The target, a plasmid stabilization protein from Sphingobacteriaceae, has the sequence: MKLEVRWTPNAEQTFDVIYQFVLEQWGFEIAENLKLKILKTLDQISEQPFLFQESSLKDVRKAVISKYTSLFYEVLENHILLVFFWDNRQQPIF

The starting binder is a nanobody (VHH) with the sequence: QVQLQESGGGLVQPGGSLRLSCSASGSTSSINKLGWYRQALGKQRELVANISSRGFPIYIDSVKGRFTISRDNAKNMVYLQMNSLKPEDTAVYFCNAEIYRSSGSYKFTQYWGQGTQVTVSS

Predicted starting complex, target first:
């Protein structure tokens, strides 16, 4: 059974910032490939909500999207809640 | 369901200006990005600019400084002000909307207008 995936405003904003950076640094094709990697990861989480390990944040799991991008999400009763995207080149404190 | 309708295309001389408009209707409150792509004869469709619901514009390098994208969320409109037009800008310009929404396996849903022709010729 697949759980619905929902975006928080913070997840939308952090994705937009990362997408803009990737677009500026490596161009449109690479930025669009980030979207494809995200889609694949969301499909995995939707089908296997607990596939990725818990993070240091209570009840928040961490999915590594790519070398440069991670997704933090929660598994709720009826859906997956995307909390934020993170640039892995920063020191992970989460 | 989102429907998009472009307007404002036309024939203009090099160095001229055009303003493209796109009206969005339907389920517009969930649109995360509105933008413009273009497709020249014999080429693939490419991003020109987009703008998030929070007002973050993104441009490709070839149009920076010449084109300005803006968005009116109350009217569900997106605009592309095109200045200093060049023959290389000749293309069909498509309005695009993107929604960060899940239904089963779907995460990024895109909607497209029918396009408006921009021709830059002397």
């Amino acid at each position: 059974m697949k759980l619905e995936v929902r975006w928080t405003p913070n997840a939308e904003q952090t994705f937009d910032v990362i997408y803009q950076f990737v677009l500026e640094q490596w161009g449109f094709e690479i930025a669009e490939n980030l979207k494809l990697k995200i889609l694949k990861t969301l499909d995995q989480i939707s089908e296997q909500p607990f596939l990725f390990q818990e993070s240091s944040l209570k009840d928040v799991r961490k999915a590594v999207i790519s070398k440069y991008t991670s997704l933090f999400y929660e598994v709720l009763e009826n859906h997956i809640l995307l909390v934020f995207f993170w640039d892995n080149r920063q020191q992970p404190i989460f | 369901q989102v429907q998009l309708q472009e307007s404002g295309g036309g024939l203009v001389q090099p160095g001229g200006s055009l303003r493209l408009s796109c009206s969005a209707s339907g389920s517009t409150s969930s649109i995360n990005k509105l933008g413009w792509y273009r497709q020249a004869l014999g080429k693939q469709r490419e991003l020109v600019a987009n703008i998030s619901s929070r007002g973050f514009p993104i441009y490709i390098d070839s149009v920076k400084g010449r084109f300005t994208i803006s968005r009116d969320n109350a009217k569900n409109m997106v605009y592309l002000q095109m200045n200093s037009l060049k023959p290389e800008d000749t293309a069909v310009y498509f309005c695009n909307a993107e929604i960060y929404r899940s239904s089963g396996s779907y995460k990024f849903t895109q909607y497209w207008g029918q396009g408006t022709q921009v021709t830059v010729s002397s």

Residues are numbered sequentially along each chain, not by an antibody scheme. All structures and effects on binding are computed rather than measured, and may be mistaken.

The site spans a helical surface and an adjoining strand. In the binder's CDR1, N32 hydrogen-bonds to target E12 and K33 forms a salt bridge with target D16. CDR2 residues F56 and I58 cover target D16, V17, Y19 and Q20, while framework Y37 and L47 rest on target F28. In CDR3, E98 pairs with target K35, Y100 and F108 lie against target W7 and nearby helical residues, and S102 and S105 hydrogen-bond to target V5 and K2. Each variant is built on the template, the best design so far.

## Variant 1: S103->R and Y106->H

With S103->R and Y106->H in CDR3, predicted binding is greatly improved. Neither original residue holds a stable contact. H106 now lies against target V5, L42 and S46, while R103 only grazes target E4, and binder S105 loses its hydrogen bond. The added packing may help, but the two effects cannot be separated. Both substitutions enter the template.

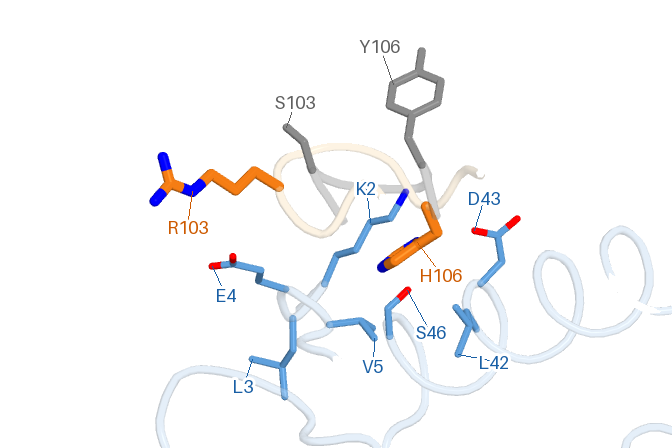
Y106->H and S103->R, with old side chains in gray, new ones in orange, and target residues including E4, V5, L42 and S46 in blue. In every panel, a dashed line is a polar contact in that particular model; the text counts only contacts that most of the models share.

## Variant 2: R103->H and H106->K

Changing the same positions by R103->H and H106->K sharply reduces predicted binding. No reliable pose emerges, so the new contacts are unknown. A flexible, charged lysine may be a poor replacement for a ring against target V5 and L42.

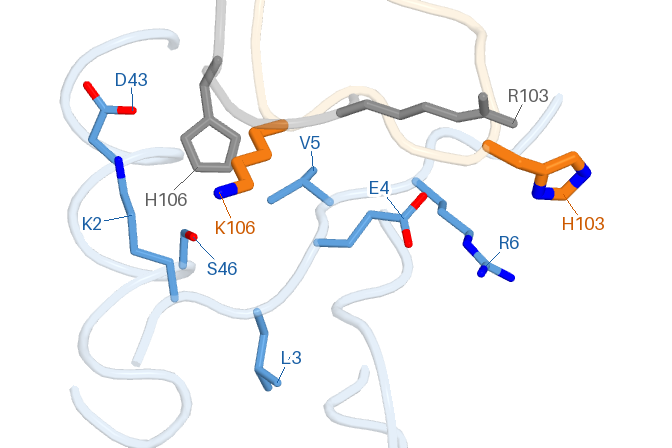
H106->K and R103->H near target K2 to R6, D43 and S46.

## Variant 3: N32->S and R54->I

Predicted binding is strongly reduced by N32->S in CDR1 with R54->I in CDR2. The shorter serine loses the hydrogen bond to target E12, and isoleucine gives up the arginine's packing against target P9. Either loss could be responsible.

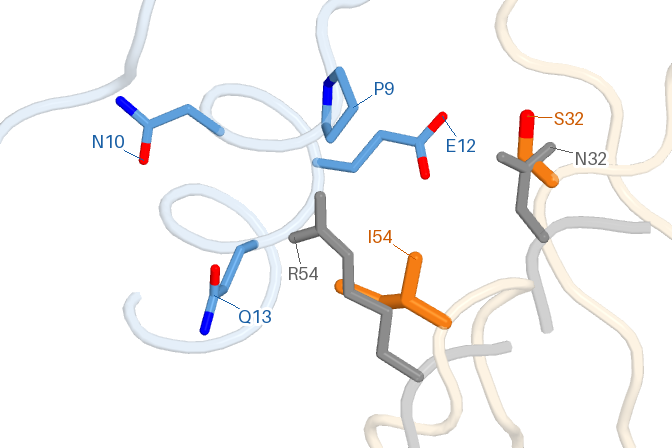
R54->I and N32->S beside target P9, N10, E12 and Q13.

## Variant 4: I58->V

The CDR2 substitution I58->V greatly reduces predicted binding. Isoleucine covers target Y19 and Q20, whereas valine meets Q20 and L23. Binder F56 also leaves target V17, and binder I60 leaves target L23. Despite new contacts elsewhere, removing one carbon seems to unsettle the fit along this helix.

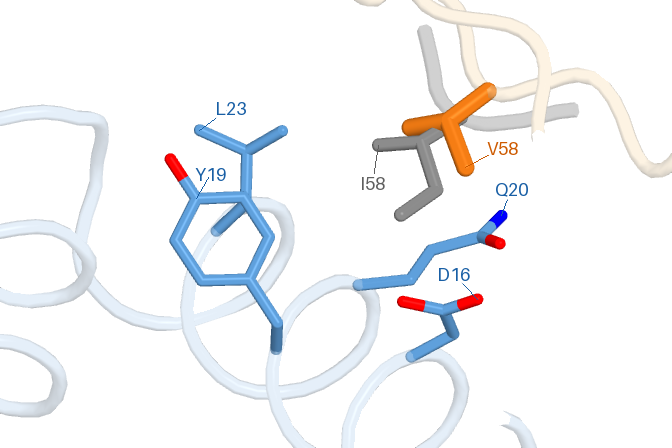
I58->V with target D16, Y19, Q20 and L23.

## Variant 5: S52->N and K107->R

When S52->N in CDR2 accompanies K107->R in CDR3, predicted binding is reduced. Position 52 only brushes target D16 in either form. R107 turns a marginal contact into packing against target L39 and L42 and a salt bridge with D43. However, binder F56 and I60 lose their helix contacts, which may outweigh that gain.

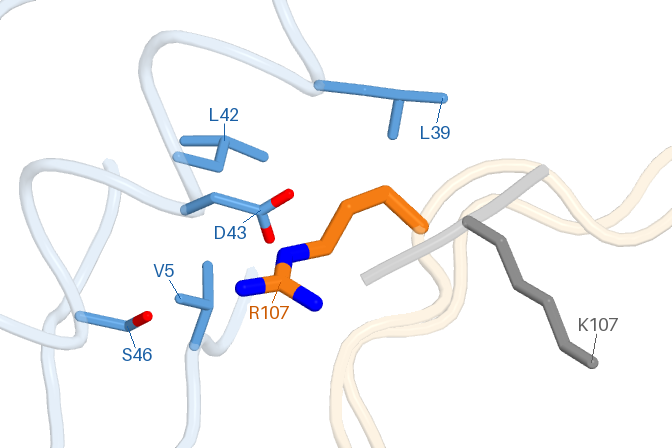
K107->R near target L39, L42 and D43.

## Variant 6: S53->R

S53->R in CDR2 leaves predicted binding essentially unchanged. Neither side chain engages the target consistently here, and the template keeps its serine.

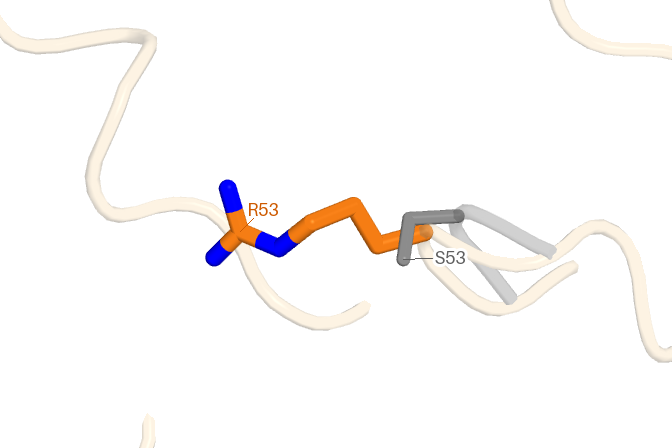
S53->R, with no target residue near enough to be drawn.

## Variant 7: F56->Y and E98->N

Combining F56->Y in CDR2 with E98->N in CDR3 reduces predicted binding severely. The binder can no longer be placed with confidence. Neutral asparagine cannot keep the salt bridge to target K35, and tyrosine adds a hydroxyl to the ring lying on target D16 and V17. Which matters more is unresolved.

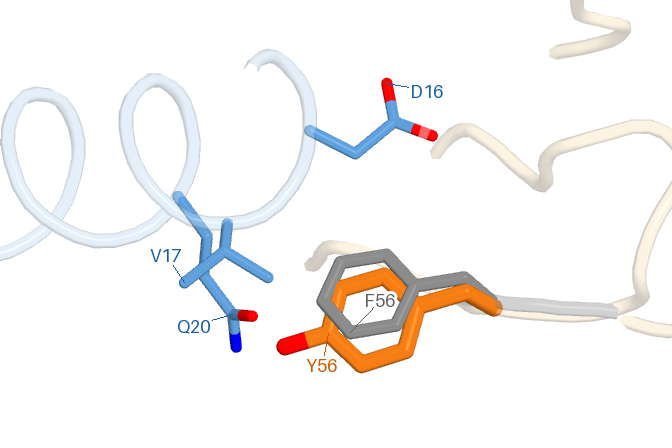
F56->Y, overlaid on the template's pose, with target D16, V17 and Q20.

## Variant 8: R101->P

Predicted binding is greatly improved by R101->P in CDR3. The arginine has no lasting contact, whereas P101 sits against target W7, L39 and L42 and hydrogen-bonds to W7 through its backbone. Binder R103 gains a backbone-to-backbone hydrogen bond with target V5, and binder Y100 a hydrogen bond to target D16, although a few packing contacts disappear. Proline restricts backbone rotation, so it plausibly holds the loop in a shape that suits the target strand. It joins the template.

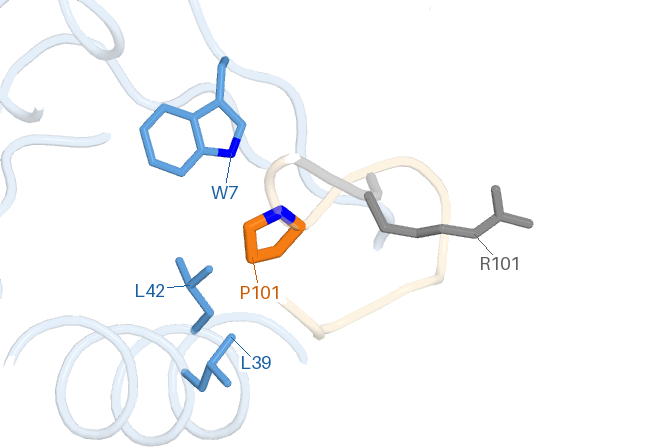
R101->P with target W7, L39 and L42.

## Variant 9: Y100->F

With Y100->F in CDR3, predicted binding is sharply reduced. Tyrosine contacts target W7, E12 and F15 and hydrogen-bonds to D16, while the variant has no dependable pose. Only the hydroxyl is removed, which suggests that its bond helps anchor the loop.

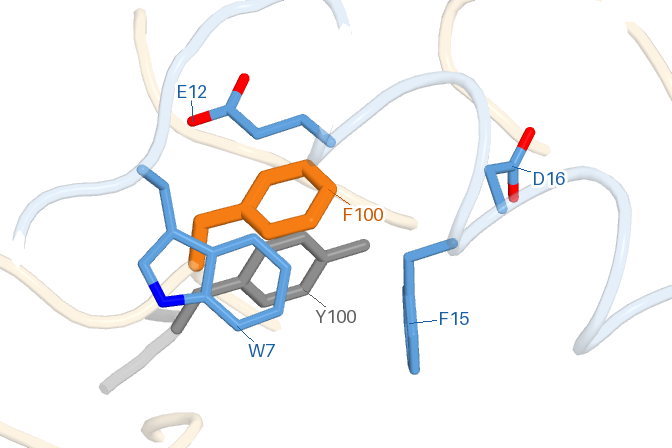
Y100->F among target W7, E12, F15 and D16.

## Variant 10: E98->Q and H106->W

Together, E98->Q and H106->W in CDR3 greatly reduce predicted binding. The salt bridge to target K35 becomes a hydrogen bond from a neutral amide. Tryptophan covers target V5, L42 and S46 but lacks the histidine's hydrogen bonds to D43 and S46, and binder R103 loses its backbone bond. Added bulk apparently does not compensate for these polar losses.

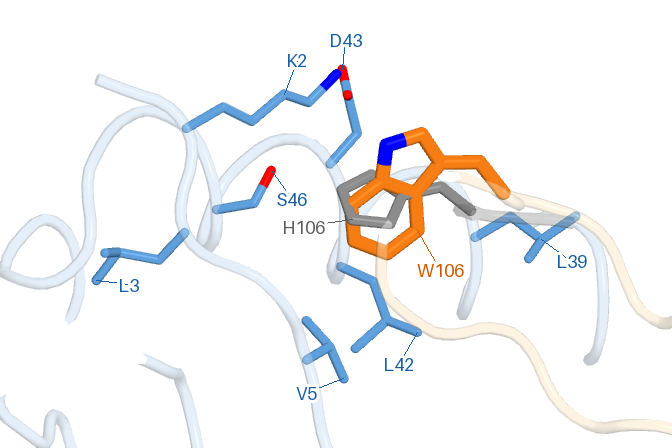
H106->W near target V5, L42, D43 and S46.

## Variant 11: G104->D and Q110->R

Predicted binding is reduced by the CDR3 pair G104->D and Q110->R. Aspartate loses the glycine's faint contact with target E4 and may constrain the loop. Where glutamine skims target K35, arginine forms a salt bridge with target E32 but brings a like charge close to K35, possibly cancelling the benefit.

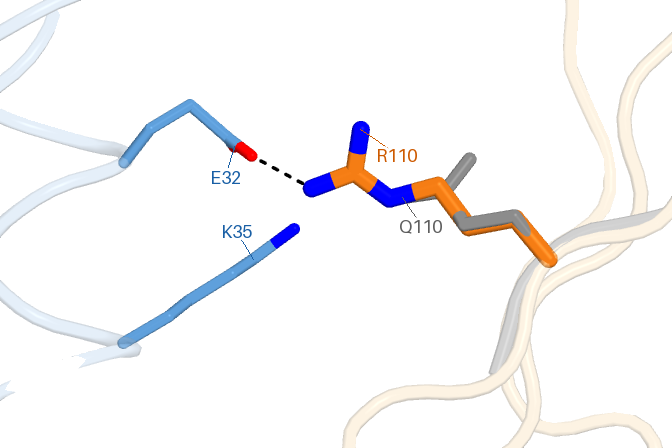
Q110->R with target E32 and K35.

## Variant 12: K33->N and Y100->A

K33->N in CDR1 and Y100->A in CDR3 leave predicted binding much reduced. No trustworthy pose results. Both original residues bond to target D16, so the pair presumably strips that aspartate of two partners, besides removing the ring against target W7 and F15.

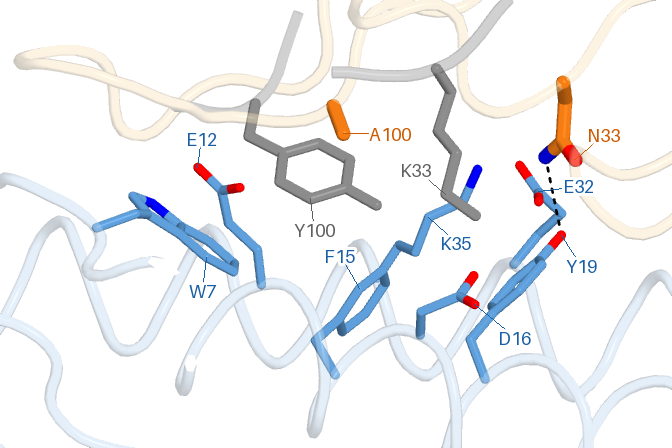
Y100->A and K33->N near target W7, E12, F15 and D16.

## Variant 13: S53->R and H106->Y

With S53->R in CDR2 and the CDR3 reversion H106->Y, predicted binding is improved. R53 forms a salt bridge with target E12, which serine hardly reaches. Y106 exchanges the histidine's hydrogen bonds for one to the backbone of target L3 and spreads over K2, V5, L42, D43 and S46. Both residues lack stable contacts in earlier designs, so their value may depend on the surrounding loops, though neither can take sole credit. Both are carried into the template.

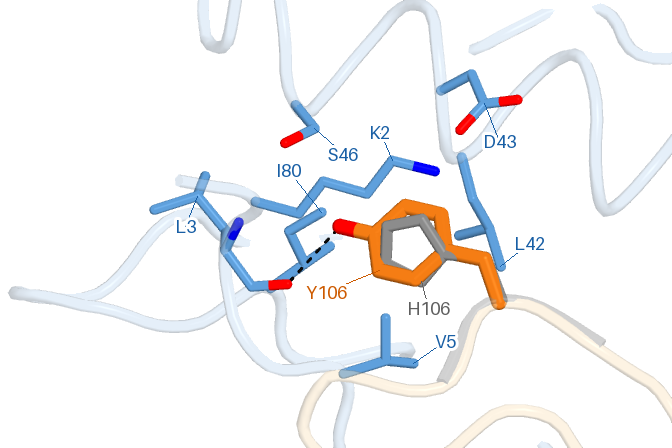
H106->Y with target K2, L3, V5, L42, D43 and S46.

## Variant 14: Y100->L and R103->H

The CDR3 substitutions Y100->L and R103->H strongly reduce predicted binding. Leucine still meets target W7 but loses the F15 contact and the D16 hydrogen bond. H103 preserves the backbone bond to target V5, while binder Y106 loses much of its packing. The result fits a need for tyrosine at position 100, without excluding a cost from H103.

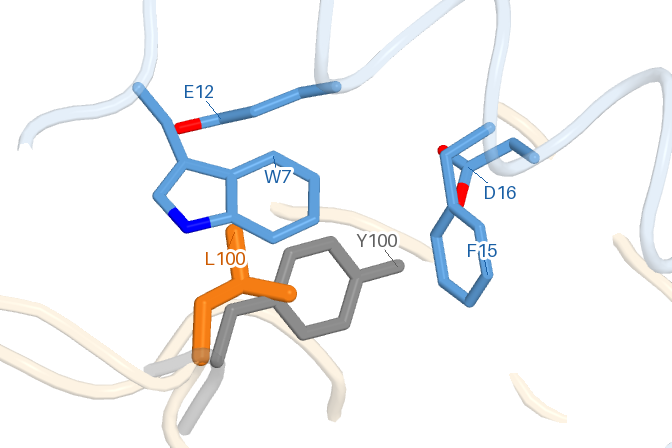
Y100->L beside target W7, E12, F15 and D16.

## Variant 15: Y100->W and F108->Y

Predicted binding is reduced when CDR3 takes Y100->W and F108->Y. Tryptophan extends to target K35 and L39 but makes no bond to D16. Y108 hydrogen-bonds to target K35 while leaving F15 and I38, and binder N32 and R53 lose their bonds to target E12. The larger rings may fit this shared surface less well.

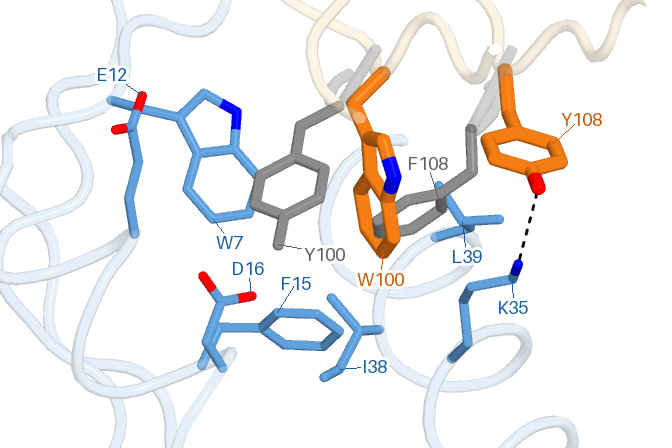
Y100->W and F108->Y among target W7, F15, D16, K35, I38 and L39.

## Variant 16: P101->S

P101->S in CDR3 greatly reduces predicted binding. Serine only grazes target V5, abandoning the proline's hydrogen bond to W7 and packing against L39 and L42. The backbone bond from binder R103 disappears too, supporting the idea that proline organizes the loop.

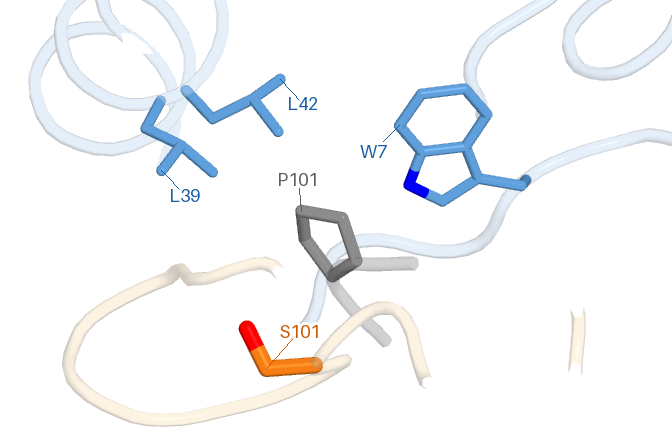
P101->S with target W7, L39 and L42.

## Variant 17: Y106->W

After Y106->W in CDR3, predicted binding is reduced. Tryptophan keeps most of the packing but loses target D43 and the hydrogen bond to the L3 backbone. Tyrosine probably matches this spot better in both shape and polar group placement.

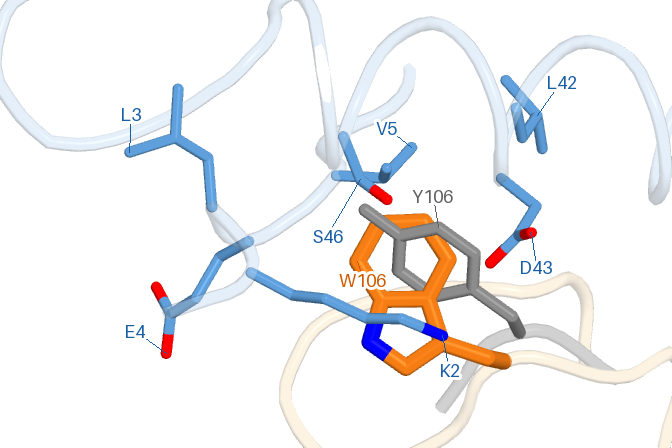
Y106->W near target K2, L3, V5, L42, D43 and S46.

## What the predictions favor

The best design overall is variant 13, with predicted binding greatly improved over the start and a confidently modelled interface. Its net substitutions are S53->R, R101->P and S103->R, giving the sequence: QVQLQESGGGLVQPGGSLRLSCSASGSTSSINKLGWYRQALGKQRELVANISRRGFPIYIDSVKGRFTISRDNAKNMVYLQMNSLKPEDTAVYFCNAEIYPSRGSYKFTQYWGQGTQVTVSS

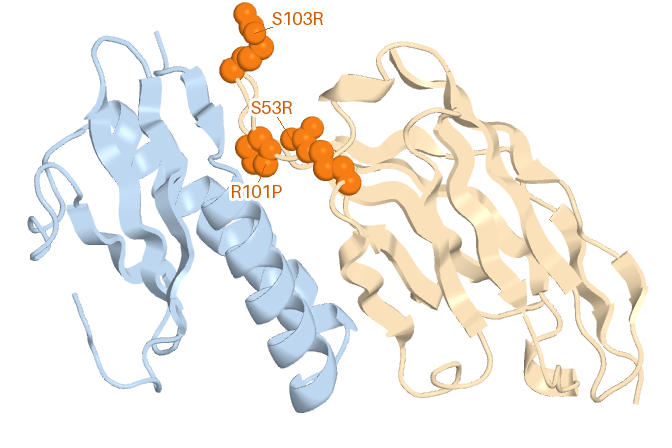
The final complex, with the target in pale blue, the binder in pale orange, and side chains that differ from the start as orange spheres.

The predictions favor a CDR3 that pairs with the target strand while covering the neighboring hydrophobic surface. The clearest preferences are proline at binder position 101, tyrosine at 100 to reach target D16, and tyrosine over tryptophan at 106. Binder R103 contacts the strand through its backbone, and F108 supplies a nonpolar ring against target F15, I38 and L39. In CDR2, isoleucine is preferred to valine at 58, alongside F56 on the helix, while framework Y37 and L47 cover target F28.

Around this core, the favored design offers complementary polar groups: binder N32, R53 and R54 for target E12, K33 for target D16, K64 for target E24, and E98 for target K35. Their individual contributions are less certain. The predictions argue against removing these partners, enlarging rings that already fit, or adding salt bridges at the expense of existing packing or beside a like charge.